# Antibody Fv mutants against monomethylamine corrinoid protein 2

Target, monomethylamine corrinoid protein 2 (mtmC2) of Methanosarcina mazei: MTNTEIFNKLTNAIVTQDIAGCAKLTQEALDAGISPLDIITKGLSPGMKIIGDKFEAAEIFLPQIMMSGKAMSSAMEILTPELEKTKVEGEEGTGLAITFVAEGDIHDIGHRLVTTMLGANGFDILDLGVDVLNETVIEEAAKRKGQKIILVGSALMTTSMLGQKDLMDRLREENLRDSVKCMFGGAPVSDKWIDEIGADATAENAAEAAKVALNVMK

Starting Fv, with heavy chain (HC) and light chain (LC) each numbered sequentially: VH: QVQLVESGGGVVQPGRSLRLSCAASGFTFSSYVMHWVRQAPGKGLEWVAVIGFHRNYKYSVDSVKGRFTISRDNSKNTLFLQMNSLRAEDTAVYYCARWYDYSAAFDVWGQGTTVTVSS VL: QSVLTQPPSVSAAPGQKVTISCSGSSSNIGKNFVYWYQQLPGTAPKLLIYDNNKRPSGIPDRFSGSKSGTSTTLGITGLQTGDEADYYCQSYDSSLRAFVFGGGTKLTVL

Predicted starting complex, target first:
């Protein structure tokens, strides 16, 4: 089976919510010598893109996108240890990404993908998960003052977006703003908003988020 | 103390309506996908509906589609099920259930509220 | 009819082992993860097993799950009288686009 055929099958497994098949195909791809990053970027992520577009177009509904997300998560459980093995050197200079979601409806899918893409691009990861208080983010940043840190937060609603301003204000109050870079994403987040709150960057999707984060940290 | 408490059940005639409520406490309600699951007398569990974080993202099983509407008010930490055109086969205990994305499971359940549809 | 098939009842003595089977199809258990719930008499269901064989915090290791093909099995060792309950398997069915449960198995501890 060619690599293109494997990638197409992985994509289809995501799009059709074939969770067990997605996990099996992921392991088969690893066994065939395909890099974990290629499995993600050429097989899995294109599937999530397709399912997201179908959801936006009302061609599929909430249960299907929830289960496509579970298929992606299950593949990531296999791939994350393998990505860590391919991080042969603790290359200084990339830094630590602290990832979190304050609020949102299917945010775990996007959040986990962003976190995985950051790790795949050489970041050390501290994943705080979902339902994360700004106080918790500030505490983790304060513990690591002096390290190269990027905070990566997601918002899907306007109220979550306002929490980004509060986080930036609190970082300034705690004299931590200059210690970290701050990237925020999500449907309501714009370049104008990023400028308004004094954050460093935004990205439109998980693949761009990793590239933007690398650029910001240089 | 994560807790879900259903209310609004009762005895009604076929064709009538009921609105069920589920009060949530002890967790950030707006961060969880929520479901309704029902259990007819002496029978097993049946999934009814799901609603995402955003109120527009919802879906119901075919047997209740067009008759039941799931909704939520995040400011009041409350989940709802509007049940219209009730039928005898809708007689059940109705549970609200919290969905935890990491496990993809119904990880917290309420005690249920009983709906009886009879003439 | 339940989409997932379970035996209606099983029984065993205190201290013994019991297994509860659950059969589905390629559109549910065959391609999706399986979950188990315990429903004690007069109470709401409680999550017992997720992702085929994982236990939530607070569930003792005498409860176990496994999956093979389109079937799953709940195992309970060291049976206690407090284990007397109804047990449900659950999965997602991609053809029905629905979360589906088994019909339930009543465990009697004699």
């Amino acid at each position: 089976m060619t690599n293109t055929e494997i990638f197409n099958k992985l994509t289809n497994a995501i799009v059709t919510q074939d969770i067990a098949g997605c996990a099996k195909l992921t392991q088969e791809a690893l066994d065939a010598g395909i890099s974990p990053l290629d499995i993600i970027t050429k097989g899995l992520s294109p599937g999530m893109k397709i399912i997201g577009d179908k959801f936006e177009a009302a061609e599929i509904f909430l249960p299907q996108i929830m289960m496509s997300g579970k298929a992606m998560s299950s593949a990531m459980e296999i791939l994350t240890p393998e990505l860590e093995k391919t991080k042969v050197e603790g290359e200084e200079g990339t830094g630590l990404a602290i990832t979190f979601v304050a609020e949102g409806d299917i945010h775990d899918i996007g959040h986990r993908l962003v976190t995985t893409m950051l790790g795949a691009n050489g970041f050390d990861i501290l994943d705080l998960g979902v339902d994360v208080l700004n106080e918790t983010v500030i505490e983790e940043a304060a513990k690591r003052k002096g390290q190269k840190i990027i905070l990566v937060g997601s918002a899907l609603m306007t109220t979550s977006m306002l929490g980004q301003k509060d986080l930036m204000d609190r970082l300034r109050e705690e004299n931590l703003r200059d210690s970290v870079k701050c990237m925020f994403g999500g449907a309501p987040v714009s370049d104008k908003w990023i400028d308004e709150i004094g954050a460093d960057a935004t990205a439109e999707n998980a693949a761009e988020a990793a590239k933007v984060a690398l650029n910001v940290m240089k | 103390q994560v807790q879900l408490v259903e209310s609004g059940g009762g005895v009604v005639q076929p064709g009538r309506s009921l609105r069920l409520s589920c009060a949530a406490s002890g967790f950030t309600f707006s961060s969880y996908v929520m479901h309704w699951v029902r259990q007819a007398p002496g029978k097993g569990l049946e999934w009814v509906a799901v609603i995402g974080f955003h109120r527009n993202y919802k879906y119901s099983v075919d047997s209740v589609k067009g008759r039941f509407t799931i909704s939520r008010d995040n400011s009041k930490n409350t989940l709802f099920l509007q049940m219209n055109s009730l039928r005898a086969e809708d007689t059940a205990v109705y549970y609200c259930a919290r969905w935890y994305d990491y496990s993809a499971a119904f990880d917290v359940w309420g005690q249920g509220t009983t709906v009886t549809v009879s003439s | 009819q339940s989409v997932l098939t379970q035996p209606p009842s099983v029984s065993a003595a205190p201290g013994q082992k019991v297994t509860i089977s659950c059969s589905g199809s390629s559109s549910n258990i065959g391609k999706n993860f399986v979950y188990w719930y315990q429903q004690l008499p007069g109470t709401a269901p409680k999550l017992l097993i997720y992702d085929n064989n994982k236990r939530p915090s607070g569930i003792p290791d005498r409860f176990s799950g496994s999956k093979s093909g389109t079937s799953t099995t709940l195992g309970i060792t060291g049976l206690q009288t407090g284990d007397e309950a109804d047990y449900y398997c659950q999965s997602y069915d991609s053809s029905l686009r629905a979360f589906v449960f088994g019909g339930g198995t009543k465990l009697t501890v004699l």

All structures and effects described here were predicted by a model rather than measured, and real binding may differ.

## The LC aromatic positions

Once LC F33Y and LC F99W were in the sequence, predicted affinity was higher. In CDR-L1, Y33 kept the phenylalanine's contacts with target I19 and K70 and also reached target S74. In CDR-L3, W99 still lay against target M66 and M67, and its larger ring added target P63. Either mutation could have supplied the gain, and both were carried forward in the running best.

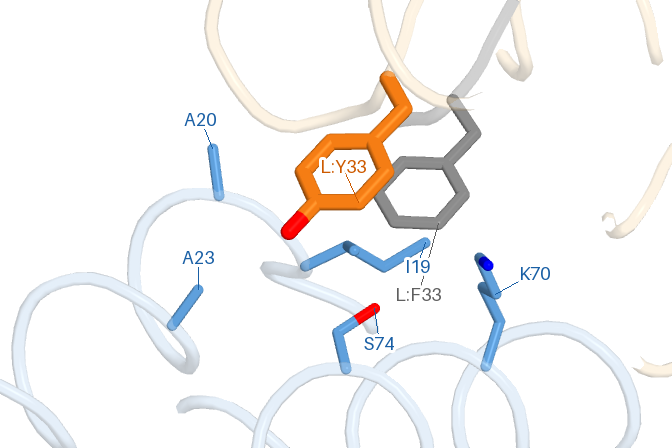
LC F33Y beside target I19, K70 and S74, with the old side chain gray, the new one orange and target residues blue. Here and below, any dashes link polar atoms that lie close in one sampled model; some don't hold up in repeat predictions, and the text doesn't count them.

LC Y33D, compared with the running best, produced equivalent predicted binding. The ring's packing against target I19, K70 and S74 gave way to a salt bridge with K70, while HC T28 and S31 gained hydrogen bonds to the target. These polar contacts may have offset the lost packing. Tyrosine was kept.

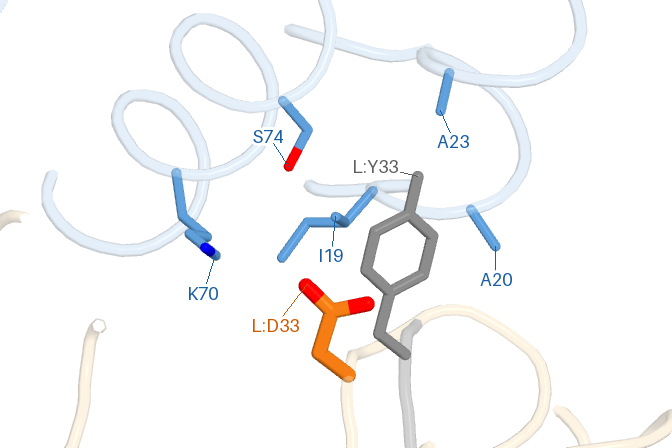
LC Y33D beside target I19, K70 and S74.

Modelled binding under HC H54F and LC Y33F was severely impaired. HC H54, in CDR-H2, had only grazed target G104, whereas LC Y33 had rested on target I19, K70 and S74. Both mutations removed hydrogen-bonding groups, but the mutant had no reliable pose from which to read new contacts.

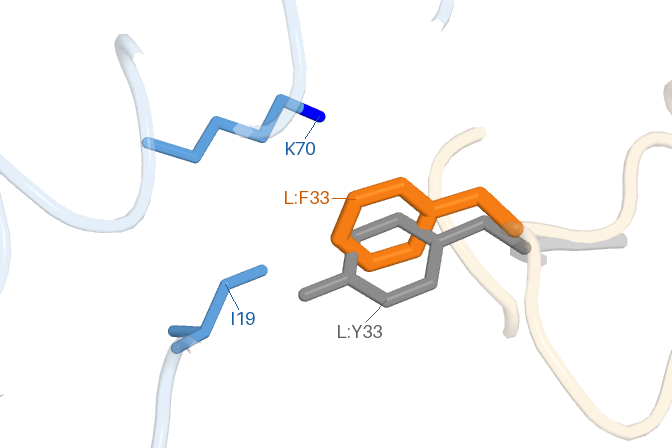
LC Y33F near target I19 and K70, with the old binder overlaid on the new pose.

With LC Y33F and LC K54R, the binder was predicted to fall far short of the running best, and it could not be placed confidently. K54, in CDR-L2, had formed a salt bridge with target E77. Arginine preserved the charge, so its different shape or the missing tyrosine hydroxyl may have been responsible.

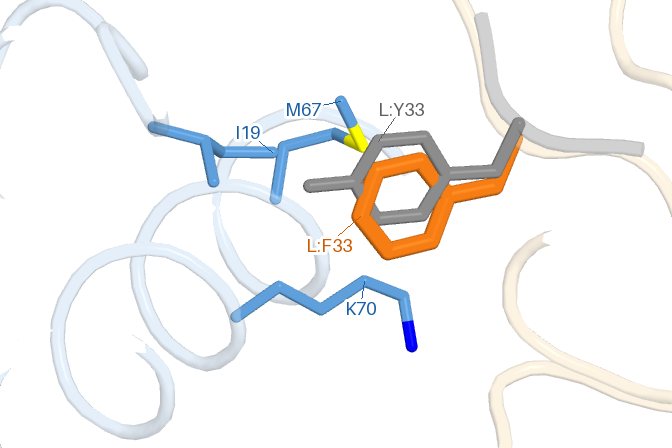
LC Y33F in an overlay with target I19, M67 and K70.

Expected affinity for LC Y33F with LC Y92W was heavily compromised, again without a dependable pose. Y92, in CDR-L3, had packed against target P63 and M67, where tryptophan may have been too bulky. The recurrence of Y33F in these losses cast suspicion on it, although it was never tested alone.

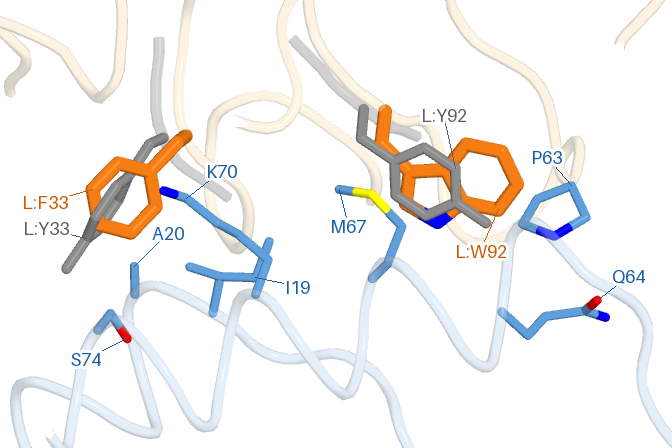
LC Y33F and Y92W among target I19, P63, M67, K70 and S74.

## The HC loops and their LC neighbours

Carrying HC K58R and LC S94E, the binder formed a far weaker predicted interaction than the running best. HC K58 (CDR-H2) had only brushed target L62, as LC S94 (CDR-L3) had target T16. Such marginal contacts did not explain the loss, and the mutant's placement was uncertain.

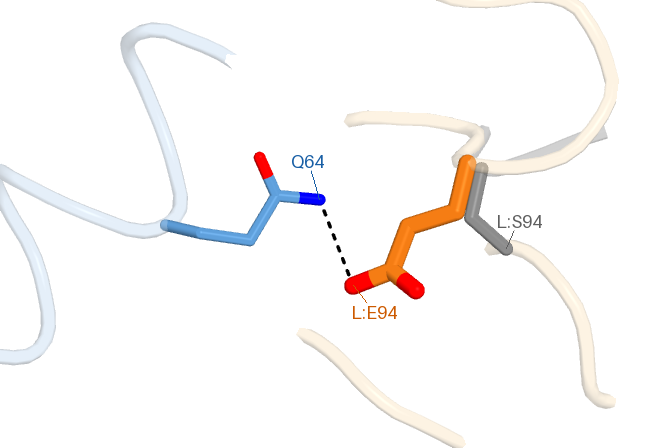
LC S94E in an overlay with target Q64.

Once HC G52S and HC W99Y were introduced, computed affinity was slightly higher. Serine, in CDR-H2, packed against target L62, which glycine had hardly reached. Tyrosine, in CDR-H3, kept the tryptophan's contact with target M66 but gave up M67. Filling a small gap beside L62 may have helped, though the two effects were not separated. Both mutations joined the running best.

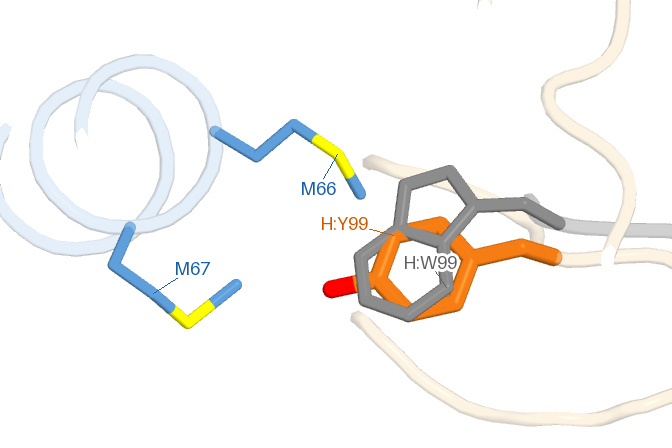
HC W99Y beside target M66 and M67.

HC S52G with HC Y99L produced much looser predicted binding than the running best. The mutant lost both the serine against target L62 and the ring against target M66, and no trustworthy pose emerged. Since tryptophan and tyrosine had both been accommodated, HC position 99 may have needed an aromatic face that leucine lacked.

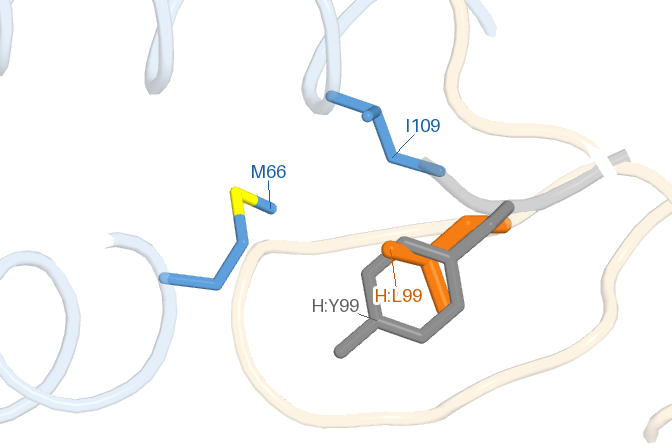
HC Y99L in an overlay with target M66 and I109.

Under HC S31W and LC D51Q, predicted binding was greatly impaired and the pose was unresolved. HC S31 (CDR-H1) had scarcely met target V130. LC D51 (CDR-L2) had formed a salt bridge with target K70, despite lying near the like-charged target E77. Losing that bridge may have outweighed any relief from repulsion, or the tryptophan may have crowded the interface.

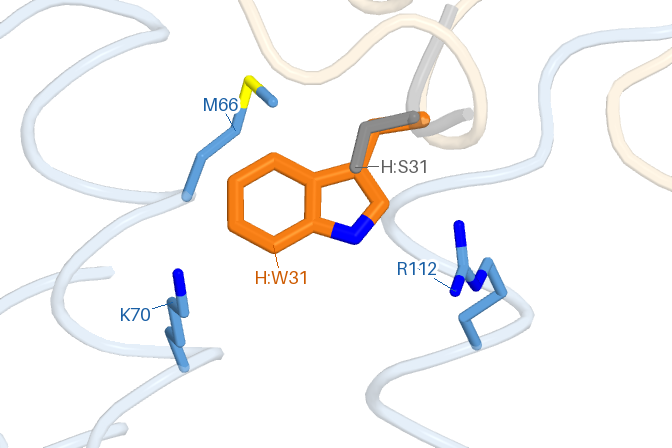
HC S31W in an overlay with target M66, K70 and R112.

With HC S52G and LC W99M, the binder underperformed the running best by a wide predicted margin. HC S52 had contacted target L62, and LC W99 had spanned target P63, M66 and M67. A flexible methionine plausibly covered that hydrophobic patch less well, but the new contacts were unclear and the missing serine could also have mattered.

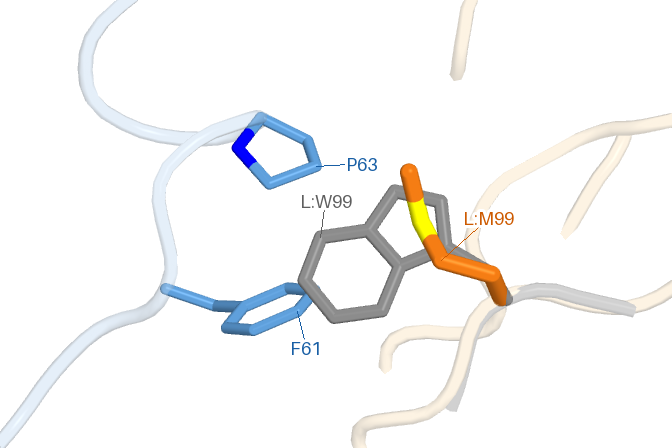
LC W99M in an overlay with target F61 and P63.

## CDR-L3 at target Q64, and the surrounding loops

Expected affinity for HC R55M with LC R97L was essentially unaltered. HC R55 (CDR-H2) had skimmed target G104, M157 and T159, and methionine found no stable partner. LC L97 lay against target Q64 as arginine had, suggesting that neither positive charge was essential. HC H54 gained a hydrogen bond to the target D105 backbone, while HC V33 lost contact with target M66. Neither mutation was kept.

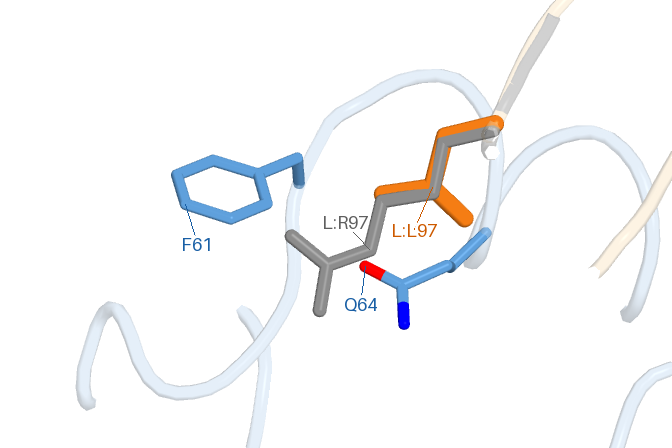
LC R97L beside target F61 and Q64.

Carrying LC K31M and LC R97Y, the binder formed a modelled interaction that about matched the running best, which stayed in place. In CDR-L1, M31 lost the lysine's hydrogen bond to the target T16 backbone but kept its packing against target D18 and its main-chain hydrogen bonds with target I19 and A20. Those bonds needed no particular side chain, which probably explained the tolerance. LC Y97 still leaned on target Q64.

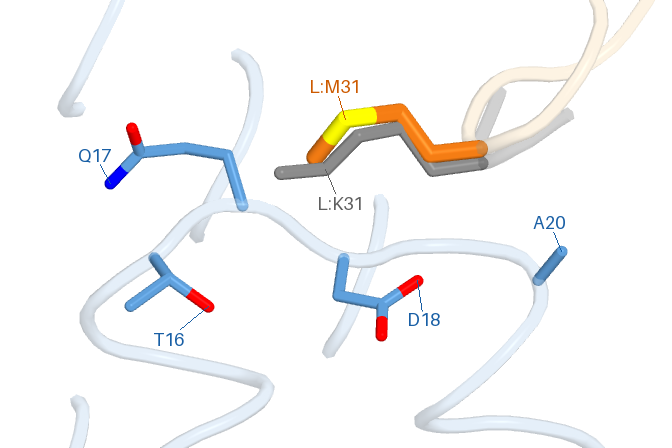
LC K31M beside target T16, Q17, D18 and A20.

Once HC R55G and LC R97S were in the sequence, predicted affinity was slightly higher. LC S97 replaced packing against target Q64 with a hydrogen bond, a natural pairing of hydroxyl and amide. HC G55 traded the arginine's glancing contacts for a faint one with target D105. The new bond or greater freedom in CDR-H2 may have helped, and both mutations were carried forward.

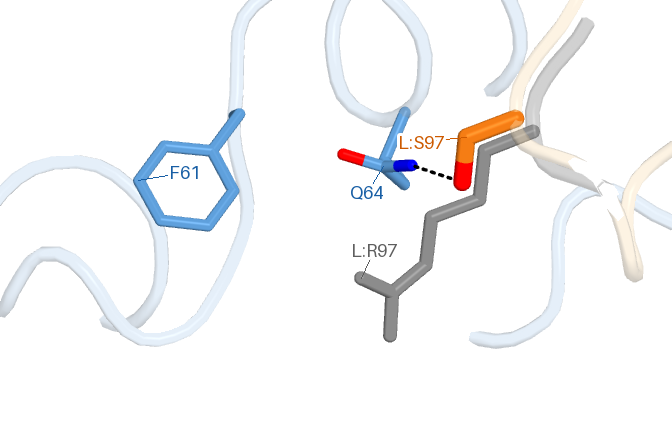
LC R97S beside target F61 and Q64.

LC Y33W with LC S97T produced computed binding equivalent to the running best. W33 kept target I19 and A20, exchanged target K70 for A23, and hydrogen-bonded to target S74. T97 lost the hydrogen bond to target Q64 and packed against target P63 instead. Gains and losses may have cancelled, and neither mutation was retained.

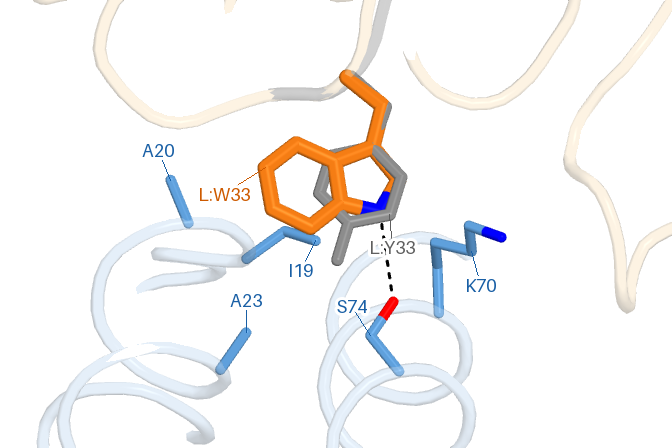
LC Y33W beside target I19, A20, A23, K70 and S74.

## The interface as a whole

The overall best design carried HC G52S, R55G and W99Y with LC F33Y, R97S and F99W. It was predicted to bind far better than the start, with moderate confidence in the interface.

Its sequence: VH: QVQLVESGGGVVQPGRSLRLSCAASGFTFSSYVMHWVRQAPGKGLEWVAVISFHGNYKYSVDSVKGRFTISRDNSKNTLFLQMNSLRAEDTAVYYCARYYDYSAAFDVWGQGTTVTVSS VL: QSVLTQPPSVSAAPGQKVTISCSGSSSNIGKNYVYWYQQLPGTAPKLLIYDNNKRPSGIPDRFSGSKSGTSTTLGITGLQTGDEADYYCQSYDSSLSAWVFGGGTKLTVL

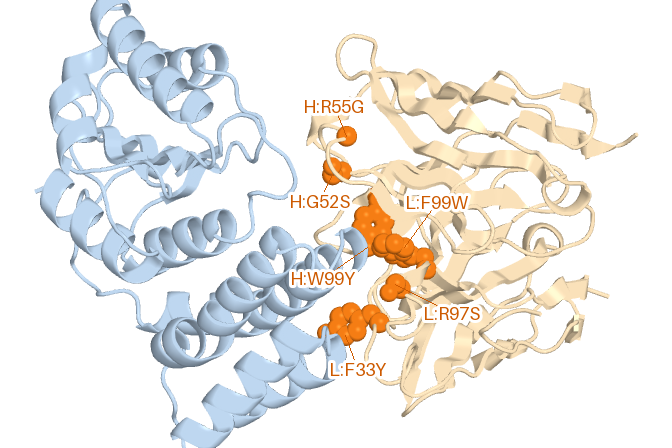
The whole complex, with the target pale blue, the binder pale orange and side chains that differ from the start as orange spheres.

The predictions favored aromatic cover for the hydrophobic patch at target P63, M66 and M67, supplied by LC W99, LC Y92 and HC Y99. Small hydroxyl side chains suited its borders: LC S97 hydrogen-bonded to target Q64, and HC S52 touched target L62 and, in the best design, hydrogen-bonded to target D105. LC position 33 accepted tyrosine, aspartate or tryptophan, all capable of hydrogen bonding. LC D51 and K54 complemented the charges of target K70 and E77, while LC position 31 appeared to act largely through its backbone.

The changes to avoid were all tested in pairs, so individual blame remained uncertain. The predictions disfavored mutants with phenylalanine at LC 33, a non-aromatic residue at position 99 of either chain alongside glycine at HC 52, HC S31W with LC D51Q, or HC K58R with LC S94E.